A glutamate on a short helix stood out at this site on 7,8-dihydroneopterin aldolase from Blattabacterium, its charge set among leucine, proline, tyrosine and isoleucine side chains. Neighbouring strands and loops completed the surface presented to a helical minibinder of 90 residues.

Target sequence: MGRILLENIKLFGFHGCLPEEKYIGSHYTINIEVELDFCKASVDDDLSKTINYVDLYYIVKEEMNINSKLIEHLAQRIIKRIKKYKKPLIKYTKVKICKENPPLQGNVDRVCVILDD

Starting binder sequence: GLVQQAKLFVGFSVDELLEIAKEKGVKGPEIVKDEIKELKEFLKDNVHKKKKLAKNLAEFFRDKLSKYPNWKTVKKVLMAIFKELRKRLQ

Here is the predicted structure of the unmutated complex.
């Protein structure tokens, strides 16, 4: 059992419940962790027996371009697509989505949600 | 909607916009006076482009928030102002 991590994916998005968030926007930091058995791929240097992490990045990028009211909903959309991607190979997925400098009163650096499956 | 919020924004002086922010609980919004002025000028050039306004504004903010750390503070001030303007249009 091994893990592939995409750490600190930086994307800009327009998610949120406030109407003004649709045109003001925020920076987002996304972290993806997947668990899979890539033993044969690692031994044989065989890309066909593991996943292409570029595909995971584009799943995140595509979902970030579809606006959500809740970042929890965005996390659900991402984890659902990753579960379907080469489904029997990936055994576990964890998604962390942080909205940087959220538009709330108070001095909060970011708000994050974590979803795993 | 957005076009009418933008027209209201343009119609207020910078000092009036700062006062709206203060009334909504923003502390010391004068520090971003120049940035509010910059947004007013951008909106003056764009409010008549009604169908493109939302896109142009989103691109404007993406650029500013990506390049200029002080625009994080500007973002908070502007959220307070635009929320109030939306309420006044309702």
């Amino acid at each position: 059992m091994g893990r592939i991590l995409l750490e600190n994916i930086k994307l800009f998005g327009f998610h949120g419940c406030l109407p003004e968030e649709k045109y003001i926007g925020s920076h987002y930091t996304i972290n993806i962790e997947v668990e899979l058995d890539f033993c044969k791929a690692s031994v044989d240097d065989d890309l066909s027996k593991t996943i292409n992490y570029v595909d995971l990045y584009y799943i995140v990028k595509e979902e970030m371009n579809i606006n959500s009211k809740l970042i929890e909903h965005l996390a659900q959309r991402i984890i659902k697509r990753i579960k379907k991607y080469k489904k029997p190979l990936i055994k576990y997925t964890k998604v962390k989505i942080c909205k940087e400098n959220p538009p709330l009163q108070g001095n909060v650096d970011r708000v994050c949600v974590i979803l795993d499956d | 909607g957005l076009v009418q919020q933008a027209k209201l924004f343009v119609g207020f002086s910078v000092d009036e916009l700062l006062e709206i922010a203060k009334e909504k609980g923003v502390k010391g919004p004068e520090i971003v006076k120049d940035e509010i002025k910059e947004l007013k000028e951008f909106l003056k050039d764009n409010v008549h482009k009604k169908k493109k306004l939302a896109k142009n504004l989103a691109e404007f903010f993406r650029d500013k928030l990506s390049k200029y750390p002080n625009w994080k503070t500007v973002k908070k001030v502007l959220m307070a102002i635009f929320k109030e303007l939306r309420k006044r249009l309702q």

All structures and effects on binding were computed with a model, and none was measured. Each design was made from the baseline, the best design up to that point, and compared with it.

The first design changed binder valine 26 to isoleucine, in a loop where the valine had no consistent contact with the target. Predicted affinity increased, and the mutation entered the baseline. Ile26 only grazed target Gln105, so the contacts did little to explain the gain.

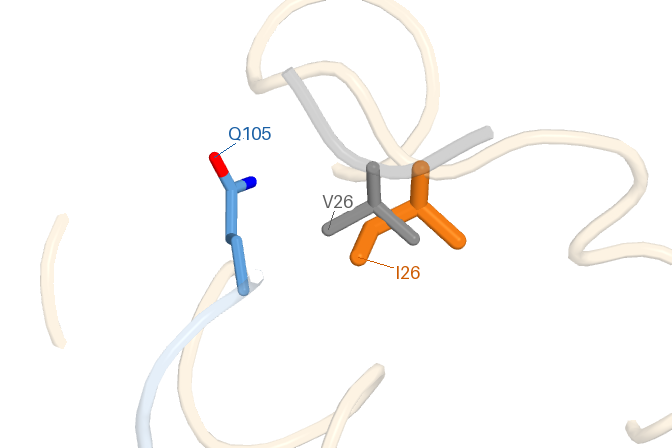
Valine 26 to isoleucine near target Gln105, with the old side chain in gray, the new one in orange and target residues in blue. In every panel, a dashed line is a polar contact in that particular model; a bond that most other predictions lack is treated as absent in the text.

On binder helix 4, alanine 58 was changed to isoleucine. The alanine had rested against target Phe14. This design was a poorer predicted binder. Ile58 kept Phe14 and reached target Tyr23, and binder Arg62 also met Phe14. Despite the added contacts, a bulky, branched side chain may have fitted awkwardly where a methyl group had sufficed.

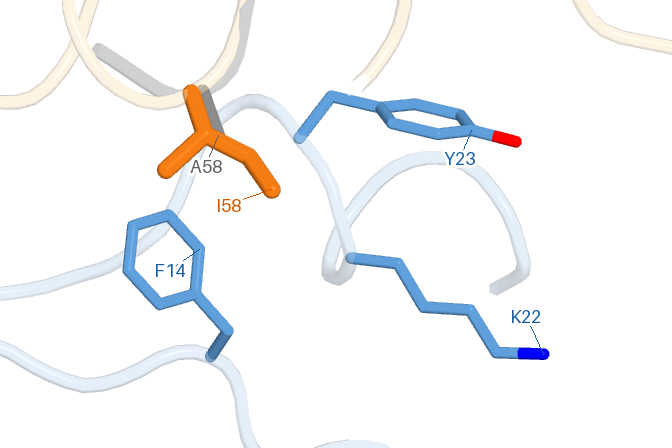
Alanine 58 to isoleucine, with target Phe14, Lys22 and Tyr23.

The next design combined leucine 57 to tyrosine on helix 4 with arginine 86 to lysine on helix 5. Leu57 had touched target Tyr23, while Arg86 had lain against target Pro19 and formed a salt bridge with Glu20. The design ranked far lower and could not be placed reliably on the target. Lysine retained the charge, so its shorter reach or the bulk of the tyrosine could have been responsible, but the two effects were not separated.

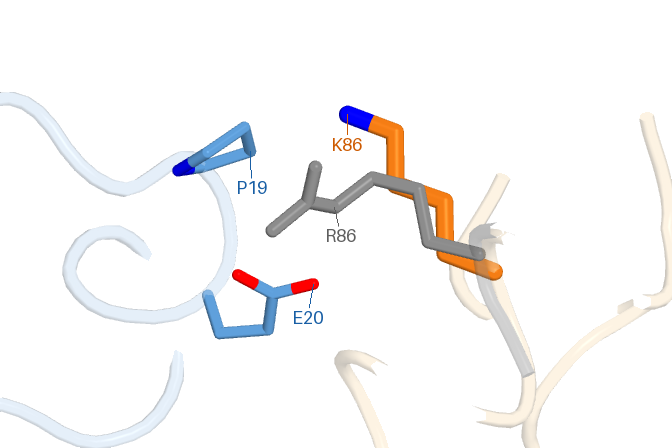
Arginine 86 to lysine, beside target Pro19 and Glu20.

Alanine 58 to serine was paired with arginine 86 to isoleucine, altering the binder's contact with target Phe14 and its contacts with Pro19 and Glu20, respectively. Predicted affinity decreased sharply. No dependable bound arrangement emerged. Isoleucine could not form the salt bridge, a plausible cause, although a polar serine beside the Phe14 ring may also have contributed.

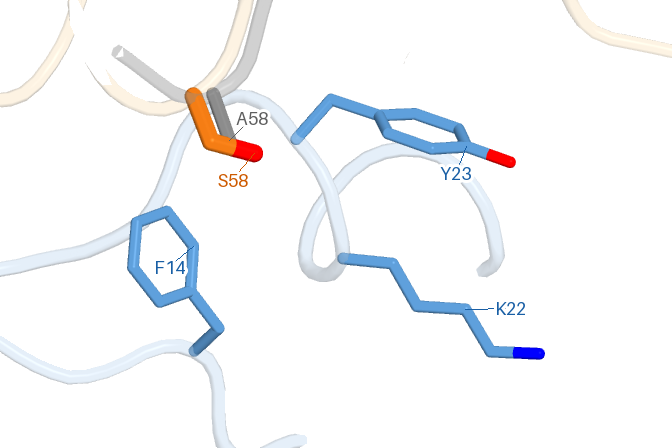
Alanine 58 to serine, with target Phe14, Lys22 and Tyr23.

Methionine 79 to glutamine altered a helix 5 residue that lay among target Leu18, Glu20, Ile24 and Pro103. The mutation was predicted to weaken binding. Gln79 retained only Ile24 and Pro103, and binder Lys83 lost touch with Leu18. Glutamine was similar in length, but its polar amide probably suited this largely nonpolar hollow less well than methionine's thioether.

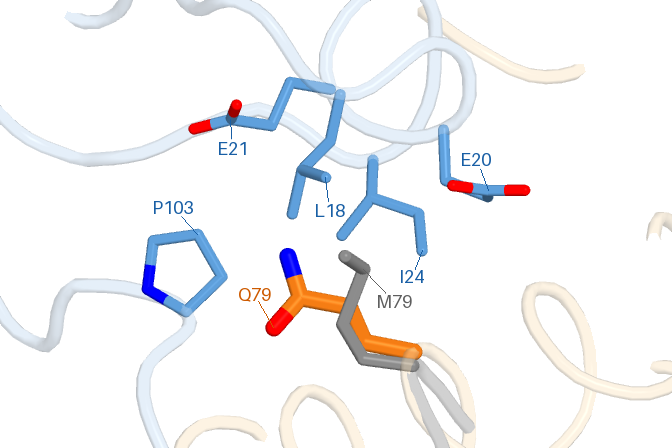
Methionine 79 to glutamine, among target Leu18, Glu20, Glu21, Ile24 and Pro103.

Another design changed arginine 62 to tyrosine on helix 4 and lysine 75 to leucine on helix 5. Arg62 had leaned on target Phe12. Lys75 had touched target Ile24 and made hydrogen bonds to Ser26 and the backbone of Gly25 and Asn101. The result was a much poorer predicted binder. Tyr62 contacted target Phe12 and His27, whereas Leu75 kept only Ile24. Losing the lysine's hydrogen bonds was a likely cost, though neither mutation was tested alone.

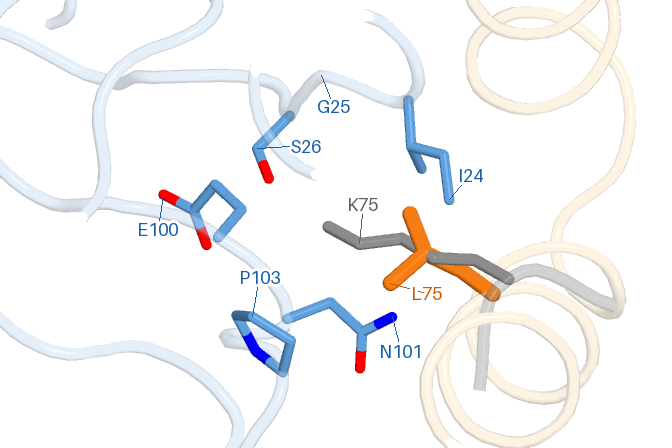
Lysine 75 to leucine, with target Ile24, Gly25, Ser26, Glu100, Asn101 and Pro103.

Alanine 80 to valine and lysine 83 to methionine were made together on helix 5. Ala80 had lacked a regular partner, and Lys83 had touched target Leu18. This design ranked higher and became the baseline. Val80 met target Gln105 and Met83 lay against both Leu18 and Glu20, while binder Phe82 lost its contact with Glu20. An uncharged methionine may have been a better neighbour for the leucine, but the gain belonged to the pair.

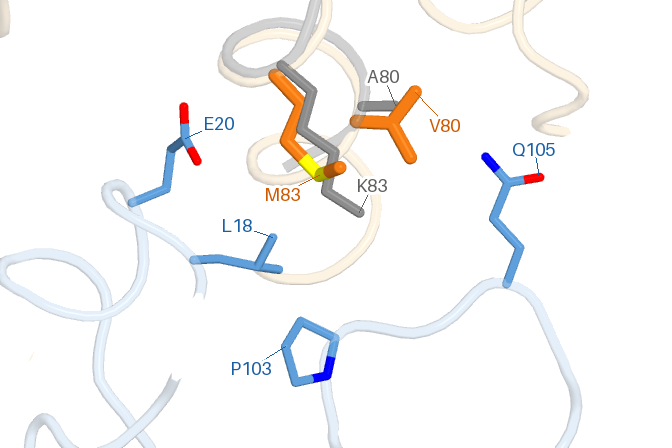
Lysine 83 to methionine and alanine 80 to valine, with target Leu18, Glu20, Pro103 and Gln105.

Phenylalanine 61 to isoleucine, on helix 4, came with the return of valine 80 to alanine. Phe61 had contacted target Tyr23 and Ile24, and Val80 had contacted Gln105. The combination was predicted to strengthen binding, and both mutations were carried forward. Ala80 gave up Gln105, while Ile61 bridged target Phe12 and Ile24. Binder Ser66 took over from Leu65 in touching Phe12 and making a backbone hydrogen bond to target His27, and binder Trp71 also reached Phe12. The smaller residue at 61 may have let this part of the binder settle around Phe12. Valine at 80 appeared dispensable.

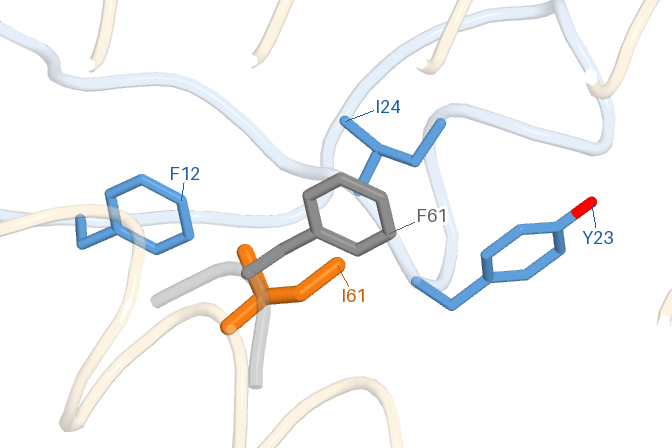
Phenylalanine 61 to isoleucine, with target Phe12, Tyr23 and Ile24.

Glutamine 5 to serine, on helix 1, was combined with alanine 58 to lysine. Gln5 had made a hydrogen bond to target Glu20, and Ala58 still sat against Phe14. Predicted affinity decreased. Ser5 made no lasting contact, Lys58 touched Phe14 and Tyr23, and binder Ile61 and Ser66 came away from target Phe12. As with isoleucine, a larger residue at 58 may have displaced helix 4, although the lost hydrogen bond offered another explanation.

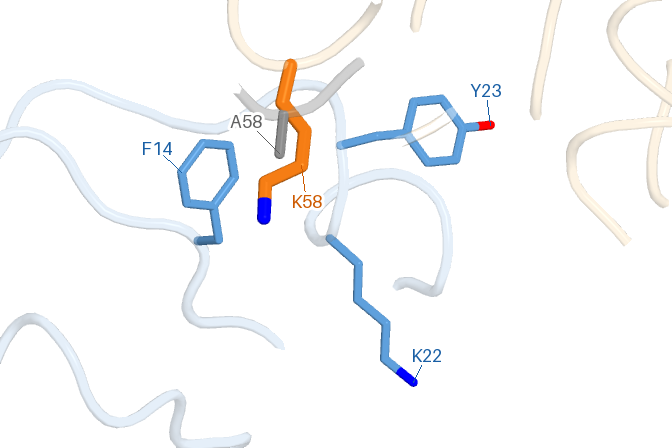
Alanine 58 to lysine, with target Phe14, Lys22 and Tyr23.

Isoleucine 61 to valine shortened the binder side chain lying between target Phe12 and Ile24. The design ranked about level with the baseline, which kept isoleucine. Val61 held the same partners, and binder Phe82 gained a contact with Ile24. Either branched aliphatic residue seemed adequate for this space.

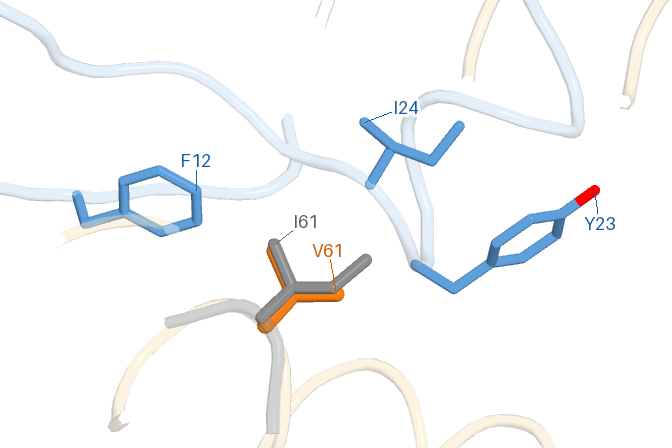
Isoleucine 61 to valine, beside target Phe12, Tyr23 and Ile24.

Glutamine 5 to glutamate replaced the binder amide that had bonded to target Glu20 with an acid. Predicted affinity was essentially unchanged, and the mutation was not kept. Glu5 sat near the like charge of Glu20 but formed a hydrogen bond to target Tyr23, while binder Met83 lost Leu18. The new bond may have offset these costs.

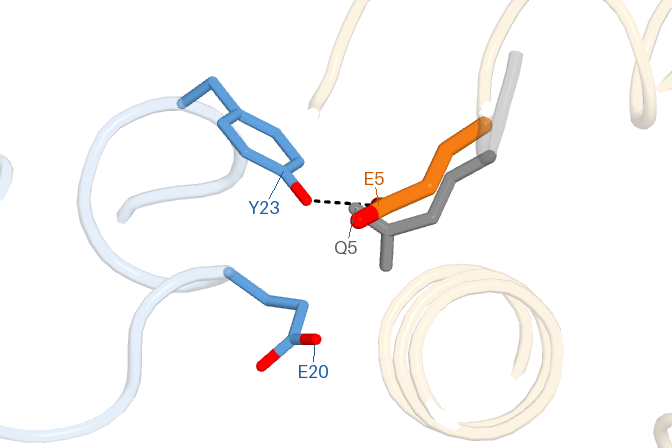
Glutamine 5 to glutamate, with target Glu20 and Tyr23.

Binder methionine 79 was then changed to phenylalanine. In this baseline the methionine touched target Glu20, Ile24 and Pro103. The mutation was predicted to weaken binding greatly. Phe79 kept those partners and added Glu21, but binder Ile61 and Ser66 lost target Phe12, and the bond from Ser66 to His27 disappeared. The rigid ring probably could not adapt to the hollow as methionine had, and may have shifted the binder.

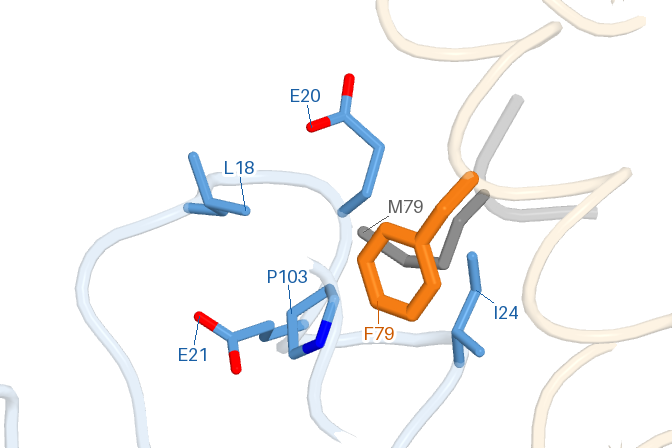
Methionine 79 to phenylalanine, among target Leu18, Glu20, Glu21, Ile24 and Pro103.

Phenylalanine 82 to arginine changed a helix 5 residue that now rested on target Tyr23. This design ranked far lower. Its position on the target was too uncertain for contacts to be read. Exchanging an aromatic ring for a flexible, charged side chain presumably removed useful packing against the tyrosine.

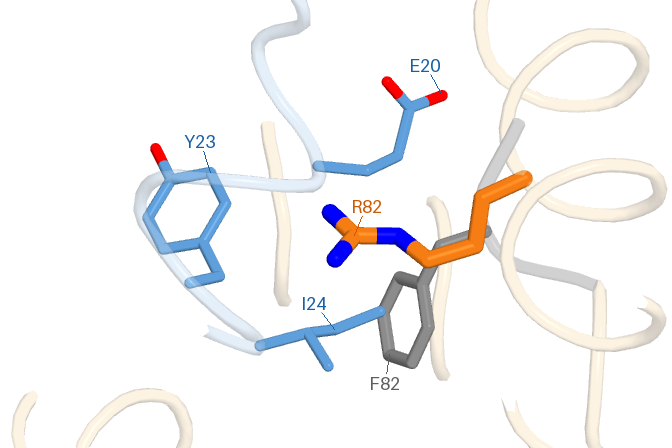
Phenylalanine 82 to arginine, with target Glu20, Tyr23 and Ile24.

On helix 1, leucine 2 to alanine accompanied glutamine 5 to phenylalanine. Leu2 had lain against target Tyr23, and Gln5 had bonded to Glu20. Predicted affinity decreased steeply. Ala2 scarcely reached Tyr23, Phe5 found no stable partner, and binder Leu65 replaced Ser66 at target Phe12 and His27. Reduced cover for Tyr23, a poorly accommodated ring at position 5, or both could have explained the drop.

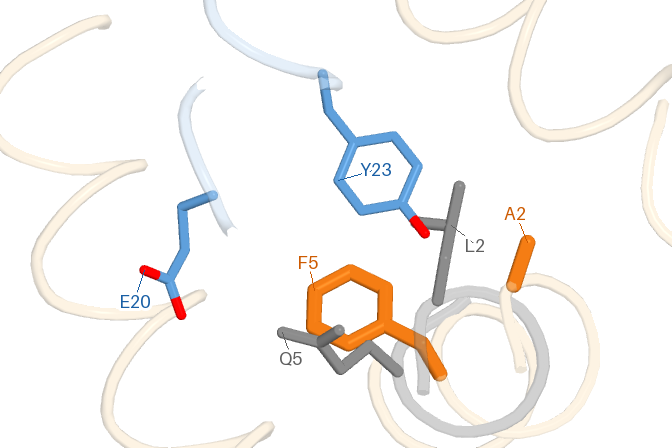
Leucine 2 to alanine and glutamine 5 to phenylalanine, with target Glu20 and Tyr23.

Isoleucine 61 to phenylalanine was tried with arginine 86 to asparagine. Ile61 had touched target Phe12 and Ile24, while Arg86 had lain along Pro19 and Glu20 and paired with the latter's charge. The design was a far poorer predicted binder. Phe61 returned to Tyr23 and Ile24, binder Ser66 and Trp71 left Phe12, and Asn86 only brushed Glu20. Both the missing salt bridge and the undoing of the arrangement around Phe12 may have mattered.

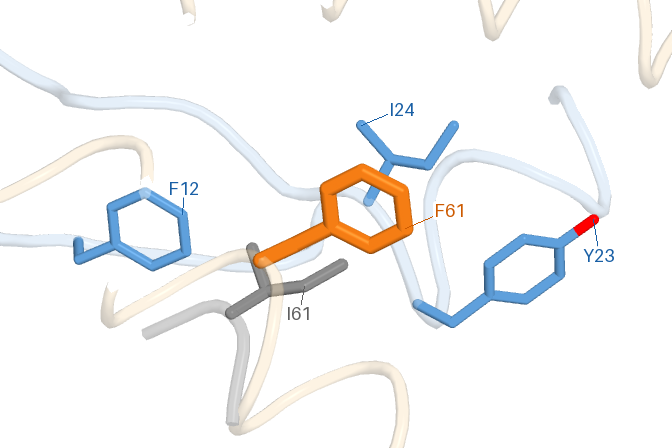
Isoleucine 61 to phenylalanine, with target Phe12, Tyr23 and Ile24.

Phenylalanine 82 to asparagine put a small amide in place of the binder ring that contacted target Tyr23. It was predicted to weaken binding substantially. Asn82 made only glancing contact with Glu20 and Tyr23, binder Gln5 lost its bond to Glu20, and Ile61 left target Phe12. Together with the arginine result, this suggested that position 82 needed nonpolar bulk.

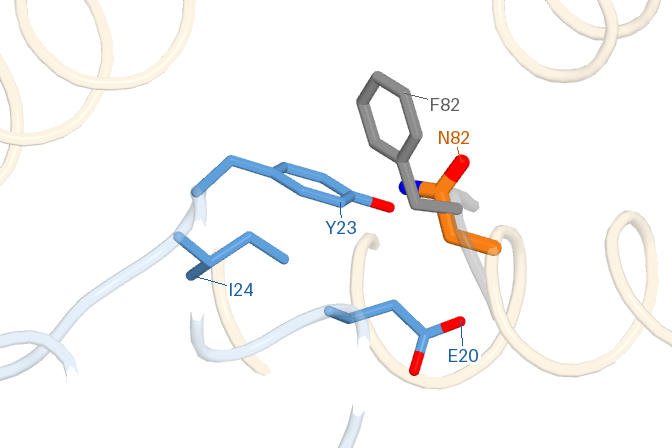
Phenylalanine 82 to asparagine, beside target Glu20, Tyr23 and Ile24.

Arginine 86 to tyrosine, made alone, replaced the binder residue that touched target Pro19 and formed the salt bridge with Glu20. The design ranked much lower, and no trustworthy complex was obtained. A neutral ring could not supply the charge pairing, the likely reason for the loss. The design containing lysine here had also fared badly, so arginine's reach and shape may have counted too, although that design carried a second mutation.

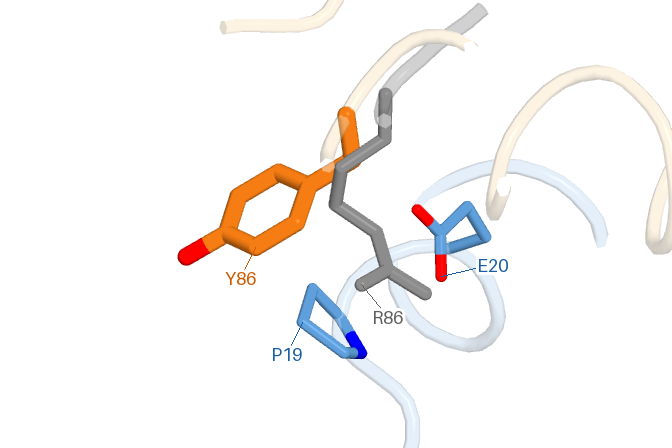
Arginine 86 to tyrosine, with target Pro19 and Glu20.

The best design overall was the one that introduced Ile61 and restored Ala80. It differed from the start by valine 26 to isoleucine, phenylalanine 61 to isoleucine and lysine 83 to methionine. It was a far better predicted binder than the start, and its interface was modelled with confidence.

Final binder sequence: GLVQQAKLFVGFSVDELLEIAKEKGIKGPEIVKDEIKELKEFLKDNVHKKKKLAKNLAEFIRDKLSKYPNWKTVKKVLMAIFMELRKRLQ

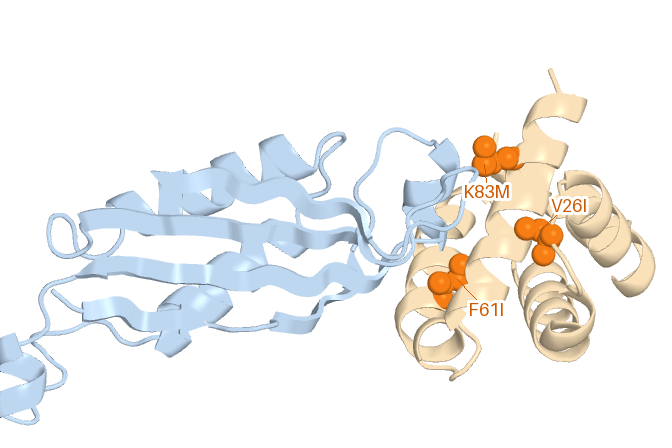
The whole final complex, with the target in pale blue, the binder in pale orange and the side chains that differ from the start as orange spheres.

Against this target, the predictions favored nonpolar packing supported by well-placed polar groups. On binder helix 5, that meant arginine at 86 to pair with target Glu20, phenylalanine at 82 against Tyr23, and a flexible methionine at 79 between Glu20, Ile24 and Pro103. Paired mutations gave less direct support for methionine at 83 beside target Leu18, lysine at 75 bonding to Ser26 and the nearby target backbone, and leucine at 2, on helix 1, against Tyr23.

On helix 4, the predictions favored compact side chains: alanine at 58 against target Phe14, and isoleucine or valine at 61, which shared target Phe12 with binder Arg62, Ser66 and Trp71. Isoleucine was preferred to valine at loop position 26, and position 5 accepted glutamine or glutamate. The changes to avoid were replacing Arg86, putting polar residues at 79 or 82, and adding bulk at 58 or 79, where larger side chains touched more of the target yet ranked lower.